# Fitting a nanobody to the archaeal protein TVG0252968

The surface this nanobody covers on TVG0252968, a protein from Archaea, spans strands, loops and parts of helices. Valines and a tyrosine lie along the strands, with lysines, an arginine and several acidic residues nearby. The structures and binding effects described here are plausible, but they are computed predictions and have not been measured.

The target sequence, which may be a single domain of the protein: MKIILSVDSEEKIPMSITAATHLSEMPETELVEVVYLNGGIAAVTEKNRIGPILKNKKVQVVACGTSMEARNIQKDELAPGVVYVPASLKEIIKRKQEGYMYLVL

The starting nanobody: EVQLVESGGGLVQPGGSLRLSCAASGRTLDDFVSAWYRQAPGKGRELVAGILNNGFTNYADSVKGRFTISRDNAKNTLYLQMNSLRPEDTAVYYCVATRNLYSIFDGEIDDDDAYWGQGTLVTVSS

The two are predicted to dock like this:
């Protein structure tokens, strides 16, 4: 099972770390993609805060490019291990079409 | 900044095998998604195989079951094991490191945000 988790506000960032960790511990989970967008984009530069899920081999942390642009976050400011997509909505649609389970916090 | 150097290309008979290597320097490949692309004469570049920074892999349909992408973090090196080679595998093979996830899932690469090697030629011919 592959999961894409959408995190669209700053106040949900702590919950996103806990949720990604718990989802990754399920035996049937192959990959948890955590997409940070809108207010949630603040997480992608905070390496200490998101460190636990960056070190998790089942978790991929993804930054929304349009949200980065809107907040003047440069690609070289991303925490090590964070990758980006141009637009999170396009990413979510693509992964759903590939059979990912879509979860919103 | 990361620098990428490919090696291991050459001439091989159909059905043969080659192992390509891509040595990275400047930054660890753990910080990127990494991929092998190839460009046949007169064609555009196409995704062959990709690997996420967490080790998850993706393959083009044309190479599934024949090619294996891997990464050795201690050597900061990306590999492509190519088995059961066919004449249509003839191409220049490029190592790519990027933070753009679409580059390994969808074959969409933004040249401004990607680090490319110089390429290594693989020729499959009798």
């Amino acid at each position: 099972m592959k999961i894409i988790l959408s995190v669209d506000s700053e106040e949900k960032i702590p919950m996103s770390i806990t949720a990604a960790t718990h989802l990754s511990e399920m035996p049937e989970t192959e990959l948890v993609e955590v997409v940070y967008l809108n207010g949630g984009i603040a997480a992608v530069t905070e390496k200490n805060r998101i460190g636990p899920i960056l070190k998790n081999k089942k978790v991929q942390v993804v930054a929304c490019g349009t949200s980065m642009e809107a907040r003047n976050i440069q690609k070289d400011e991303l925490a090590p291990g964070v990758v980006y997509v141009p637009a999170s909505l396009k990413e979510i649609i693509k992964r759903k079409q590939e059979g990912y389970m879509y979860l919103v916090l | 900044e990361v620098q990428l150097v490919e090696s291991g290309g050459g001439l091989v008979q159909p059905g043969g095998s080659l192992r390509l290597s891509c040595a990275a320097s400047g930054r660890t490949l753990d910080d990127f998604v990494s991929a092998w692309y190839r460009q046949a004469p007169g064609k555009g570049r196409e995704l062959v195989a990709g690997i996420l920074n967490n080790g998850f892999t993706n393959y083009a349909d044309s190479v599934k079951g024949r090619f294996t992408i891997s990464r050795d973090n201690a050597k900061n090196t990306l590999y492509l094991q190519m088995n059961s080679l066919r004449p249509e595998d003839t191409a220049v093979y490029y190592c790519v490191a990027t933070r753009n996830l679409y580059s390994i899932f969808d074959g969409e690469i933004d040249d401004d945000d990607a680090y490319w090697g110089q390429g290594t030629l693989v020729t499959v011919s009798s």

Residues are numbered sequentially along each chain, without an antibody numbering scheme. Each step is compared with the working design, the best variant so far.

## N54Q/Y102F

The binder's Asn54, in CDR2, rests against target Lys57 and hydrogen-bonds to the backbone of Val59. Its Tyr102, in CDR3, touches target Val85, Pro86, Lys90, Glu91 and Lys94 and bonds to the backbones of Ala87 and Glu91. What happens when N54Q/Y102F lengthens the first and removes the hydroxyl from the second?

Predicted affinity hardly moves, so the start remains the working design. Gln54 keeps the backbone bond and adds packing against target Val59 and Gln60, while Phe102 keeps its packing but loses its hydrogen bonds. Both changes may be harmless, or their effects may cancel.

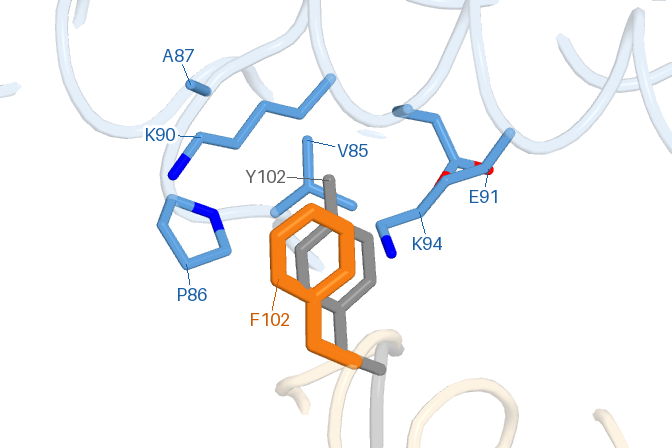
Y102F beside target Val85, Pro86, Glu91 and Lys94, with the old side chain gray, the new one orange and target residues blue. Only one of the repeated predictions is pictured each time, with dashes for its possible hydrogen bonds; some don't hold up in repeat predictions, and the text doesn't count them.

## F56Y

In CDR2, the binder's Phe56 lies against target Lys2. Does adding a hydroxyl through F56Y matter?

The change is expected to be neutral and is set aside. Tyr56 gains a hydrogen bond to target Lys2 and a contact with Leu31, but the new bond may do little more than replace one with water.

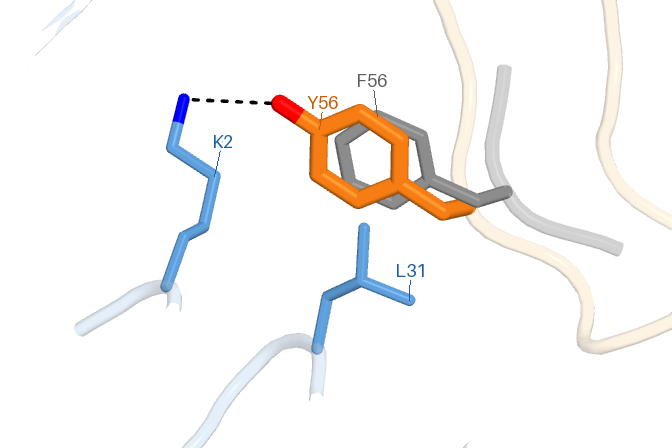
F56Y with target Lys2 and Leu31.

## Y102L

The ring of binder Tyr102 stretches from target Val85 and Pro86 to the helix carrying Lys90, Glu91 and Lys94. How does a smaller, nonaromatic side chain fare in Y102L?

Affinity is predicted to stay about level, and the tyrosine is retained. Leu102 touches only target Pro86, which suggests that the ring's broad contacts contribute less than their extent implies.

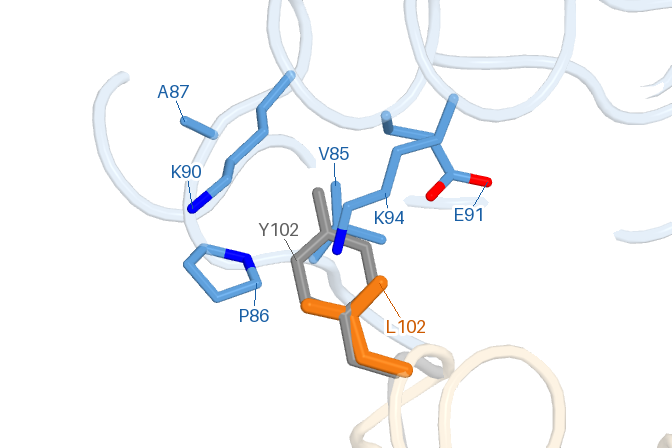
Y102L among target Val85, Pro86, Ala87, Lys90, Glu91 and Lys94.

## N100Y/L101Y

Binder Asn100 leans on target Tyr84. Its neighbor Leu101 nestles among target Val62, Val83 and Val85 and makes a backbone-to-backbone hydrogen bond with Tyr84. What if both become tyrosine?

N100Y/L101Y is predicted to destabilize the complex and is dropped. The variant has no reliably modelled binding position, so its contacts are unknown. A large, polar-tipped ring may fit poorly among the valines, but this step cannot separate the two changes.

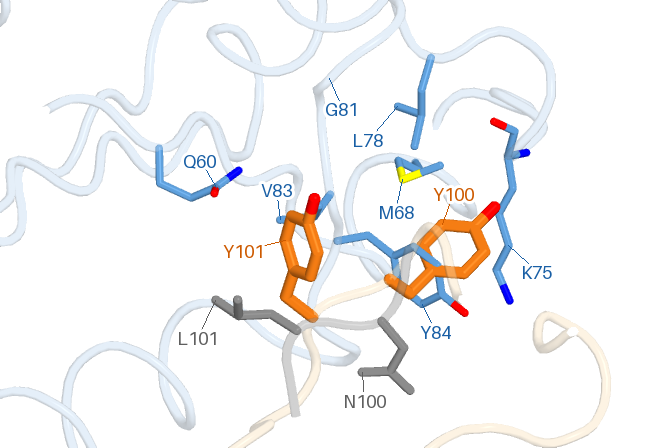
N100Y/L101Y overlaid on the working design's pose, near target Gln60, Lys75, Val83 and Tyr84.

## D113Y

The binder's Asp113 forms a salt bridge with target Lys75 and a hydrogen bond with Tyr84, packing against both. What does D113Y do to this part of the interface?

Predicted affinity falls, and the aspartate stays. Where Tyr113 would sit is uncertain, but a neutral ring cannot form a salt bridge, which offers a likely reason.

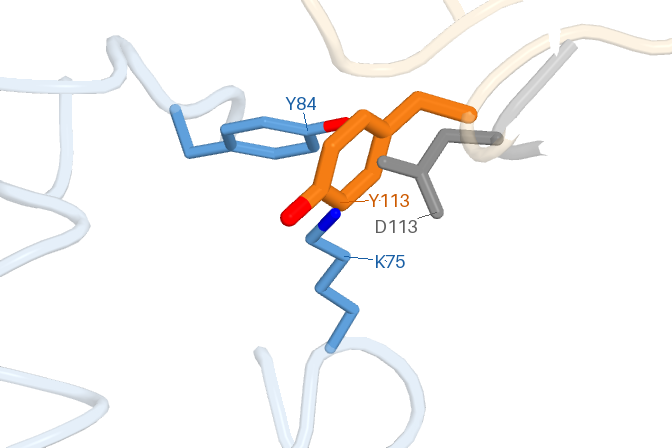
D113Y placed on the working design's pose, with target Lys75 and Tyr84.

## D113R

D113R puts a positive charge where binder Asp113 meets target Lys75 and Tyr84. How does the complex respond?

The reversal is expected to hurt badly and is rejected. No dependable pose emerges, though arginine would presumably repel the lysine. The order at this position fits an electrostatic explanation: negative is best, neutral is worse, and positive is much worse.

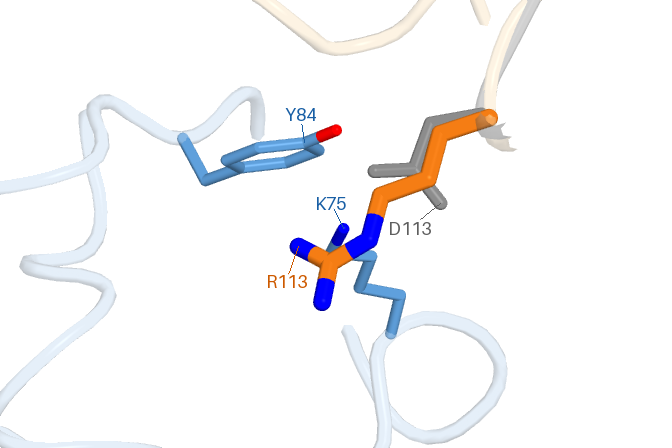
D113R superimposed on the working design's pose, beside target Lys75 and Tyr84.

## L101K

Binder Leu101 sits against target Val62, Val83 and Val85. What follows when L101K gives it a longer side chain with a charged tip?

Predicted affinity drops steeply, so leucine remains. The variant cannot be placed with confidence. Lysine would probably have to shed water to lie among valines that offer its charge nothing in return, and a preference for a compact, nonpolar residue would also fit the earlier result with tyrosine.

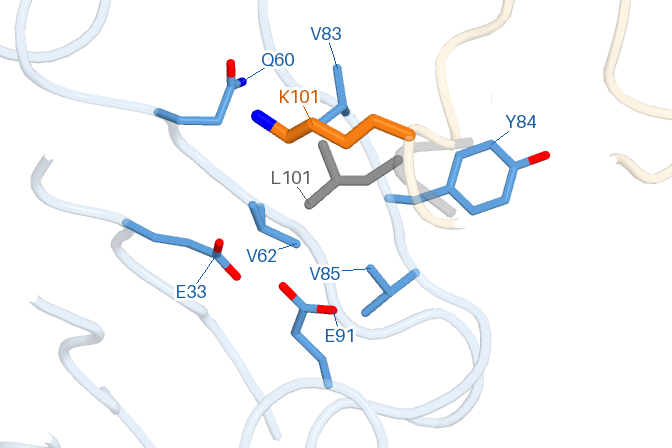
L101K laid onto the working design's pose, with target Glu33, Val62, Val83, Val85 and Glu91.

## D31N

Over in CDR1, binder Asp31 only grazes target Pro80 and Gly81. Does it matter if D31N removes its charge?

No real shift in affinity is predicted, and the change is not kept. Asn31 settles against target Pro80, apparently too modest a contact to make a difference.

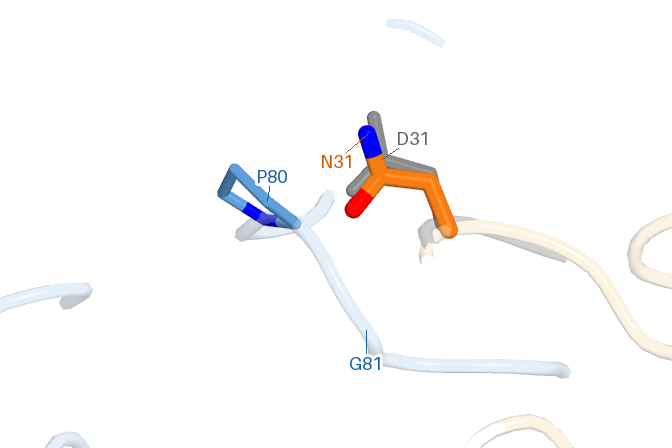
D31N next to target Pro80 and Gly81.

## R99D/F105W

Binder Arg99 hydrogen-bonds to the backbones of target Lys75, Leu78, Ala79 and Val82, lies against Leu78 and Tyr84, and pairs its own backbone with that of Tyr84. Binder Phe105 rests on target Arg95. What comes of R99D/F105W, a charge reversal alongside a larger ring?

Together they are expected to reduce affinity, and neither is adopted. The modelled complex is too uncertain to show new contacts. A short, acidic aspartate cannot donate arginine's hydrogen bonds, making R99D the natural suspect, although the tryptophan could also contribute.

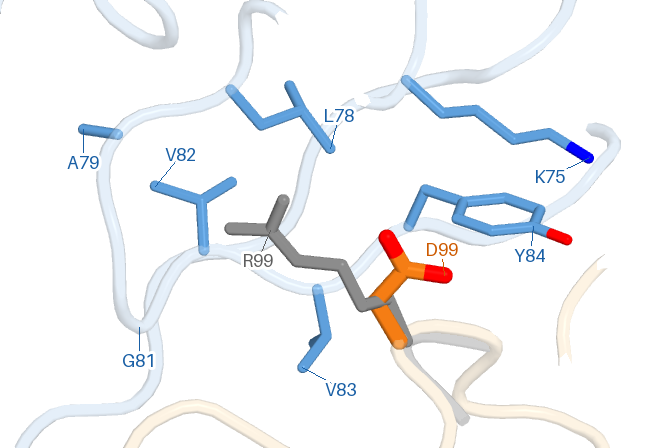
R99D with target Lys75, Leu78, Ala79, Val82 and Tyr84.

## D106Y

The binder's Asp106 makes salt bridges with target Lys94 and Arg95, but it also sits near the like charge of target Glu98. Which way does the balance tip with D106Y?

The change is predicted to destabilize the complex severely, so Asp106 is kept. Without a trustworthy pose the reason is an inference: losing the salt bridges, perhaps with crowding from the ring, seems to outweigh any relief from repulsion.

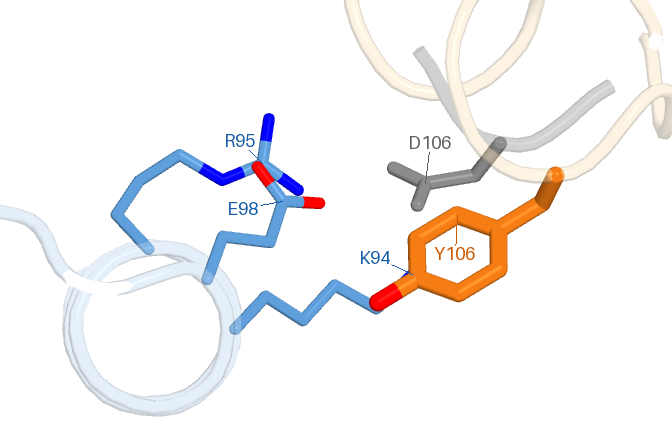
D106Y overlaid on the working design's pose, facing target Lys94, Arg95 and Glu98.

## N54D

Binder Asn54 touches target Lys57 and bonds to the backbone of Val59. What is the effect of N54D, which keeps the shape and adds a negative charge?

Predicted affinity falls sharply, leaving the working design as it is. No clear binding arrangement is found. Asparagine and the glutamine tried earlier can both donate a hydrogen bond to a backbone carbonyl, whereas aspartate cannot. That ability probably matters more than attraction to the nearby lysine.

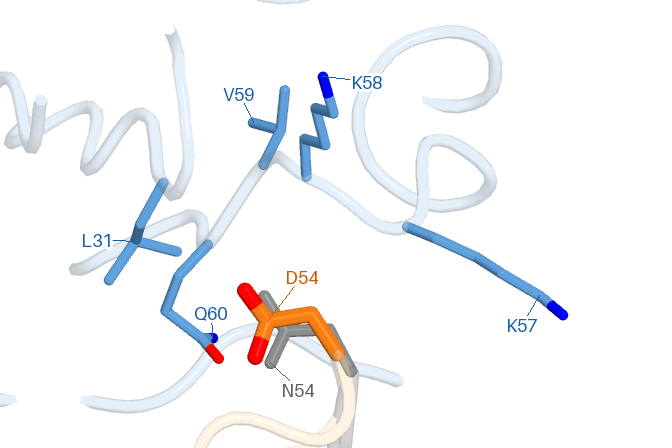
N54D set on the working design's pose, near target Lys57, Lys58, Val59 and Gln60.

## D31E

Binder Asp31 lies just within reach of target Pro80 and Gly81. What does a longer acid do in D31E?

It is expected neither to help nor to hurt, and aspartate stays. Glu31 brushes the same residues just as lightly. Elsewhere, binder Tyr102 loses its bond to the backbone of target Ala87, with no evident cost.

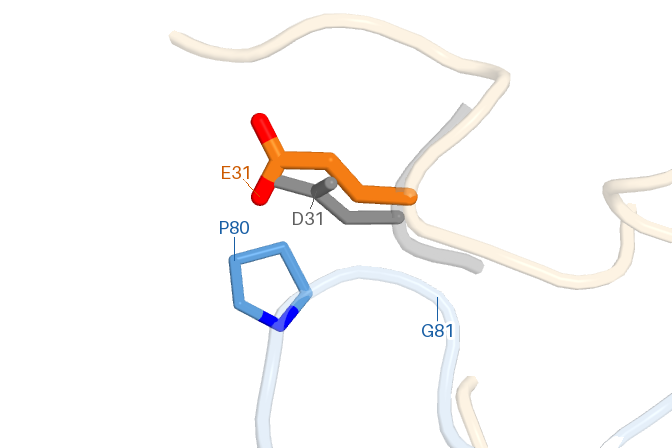
D31E alongside target Pro80 and Gly81.

## N53T

In CDR2, binder Asn53 hydrogen-bonds to target Gln60 and the backbone of Gly81. How does the branched side chain of N53T suit this spot?

Predicted affinity rises, and N53T enters the working design. Thr53 keeps both bonds, adds one from its own backbone to target Gln60, and packs against Gly81. This closer fit likely explains the gain, which comes even though binder Tyr102 loses its bond to target Ala87.

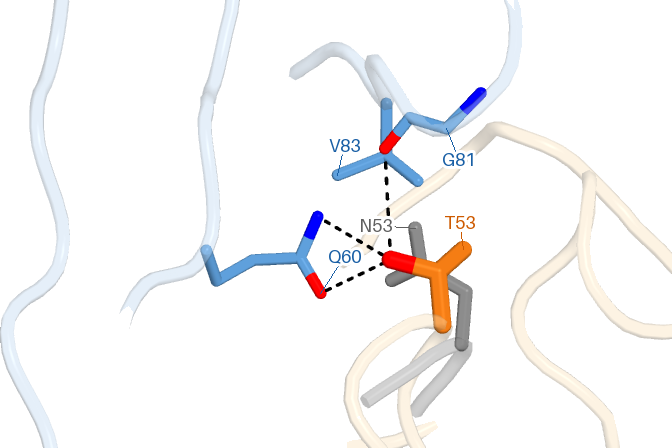
N53T with target Gln60, Gly81 and Val83.

## N100Y

Binder Asn100 contacts target Tyr84. What happens when N100Y is made with the binder's Leu101 left in place?

This change is predicted to stabilize the complex and is carried forward. Tyr100 covers target Pro86 as well as Tyr84, and that broader ring packing is a plausible cause.

Contacts shift elsewhere too. Binder Tyr102 gains a hydrogen bond to target Glu91, and binder Asp110 gains a salt bridge to target Lys75 and a hydrogen bond to Tyr84. Binder Leu52 slips off target Leu31 and Gln60, while binder Thr53 loses its bond to target Gly81. The result points to L101Y as the trouble in the earlier pair, though that variant also lacked Thr53.

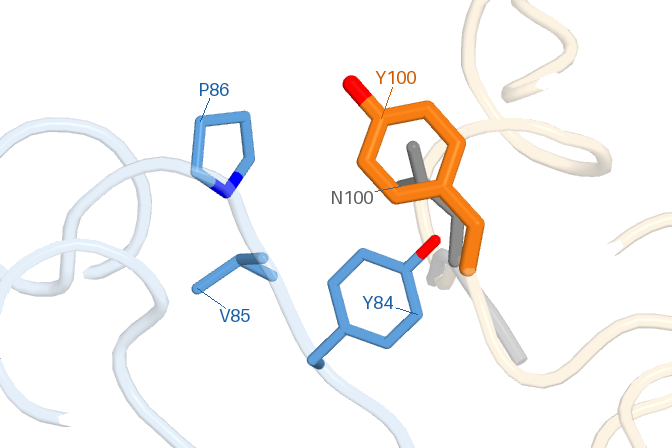
N100Y beside target Tyr84, Val85 and Pro86.

## V33L/F56Y

The binder's Val33, in CDR1, scarcely reaches target Val83, and its Phe56 now has no consistent contact with the target. What does V33L/F56Y do by enlarging both?

The pair is expected to enhance affinity, and both changes join the working design. Leu33 packs against target Val83, while Tyr56 bonds to target Lys2 and touches Leu31. Binder Leu52 regains its contacts, and binder Arg99 now leans on target Lys75. The earlier neutral result for F56Y hints that leucine matters more, but the background differs and V33L is never tested alone.

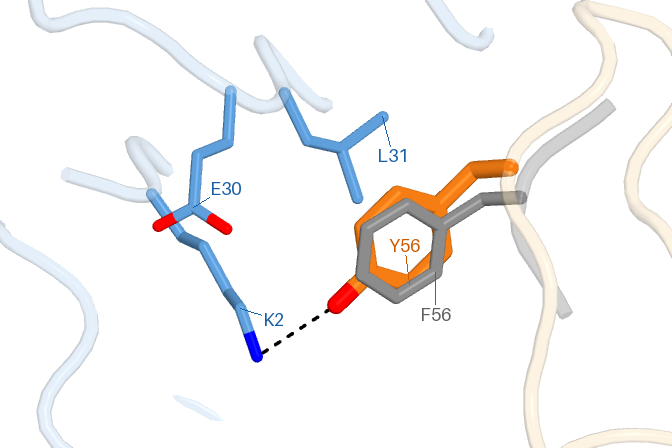
F56Y with target Lys2, Glu30 and Leu31.

## D30E

Binder Asp30, in CDR1, makes no lasting contact with the target. Does lengthening it through D30E have any effect?

The change is expected to help, and it is kept. Glu30 has no stable partner on the target either, so the contacts do not explain the gain.

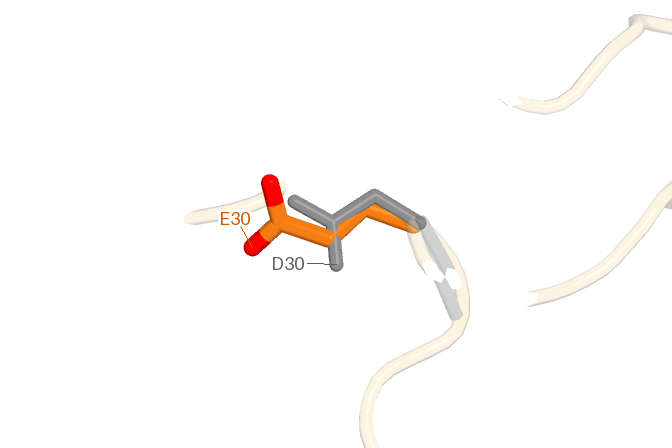
D30E, with no target residue close enough to be drawn.

## The design with D30E/V33L/N53T/F56Y/N100Y

The best design overall combines these changes. Its interface is modelled with confidence, and it is predicted to bind far better than the start.

Its sequence: EVQLVESGGGLVQPGGSLRLSCAASGRTLEDFLSAWYRQAPGKGRELVAGILTNGYTNYADSVKGRFTISRDNAKNTLYLQMNSLRPEDTAVYYCVATRYLYSIFDGEIDDDDAYWGQGTLVTVSS

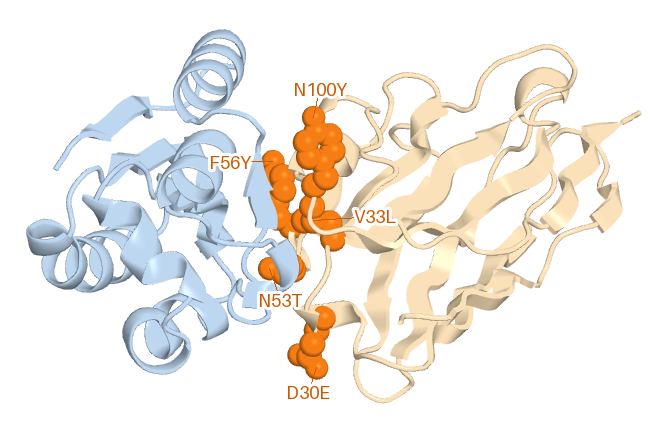
The whole final complex, with the target pale blue, the binder pale orange and the side chains that differ from the start as orange spheres.

## What this target wants from a binder

The predictions favor a CDR3 that pairs its backbone with target Tyr84. Around that anchor they favor a hydrogen-bonding arginine at binder position 99, an aromatic ring at 100 and a compact, nonpolar leucine at 101. The case for arginine rests on its contacts and one paired change.

They also favor acids at binder positions 106 and 113, near target Lys94 and Lys75 respectively. In the final model, however, binder Asp110 holds the salt bridge to Lys75, and Asp113 simply rests against target Tyr84.

In the binder's other loops, the preferred residues are threonine at 53, an amide at 54, leucine at 33 together with tyrosine at 56, and, for unclear reasons, glutamate at 30. Positions 31 and 102 tolerate the substitutions tried. What the predictions advise against is a charge, and probably a bulky ring, at binder position 101, an acid at 54, and the loss of either acid at 106 or 113.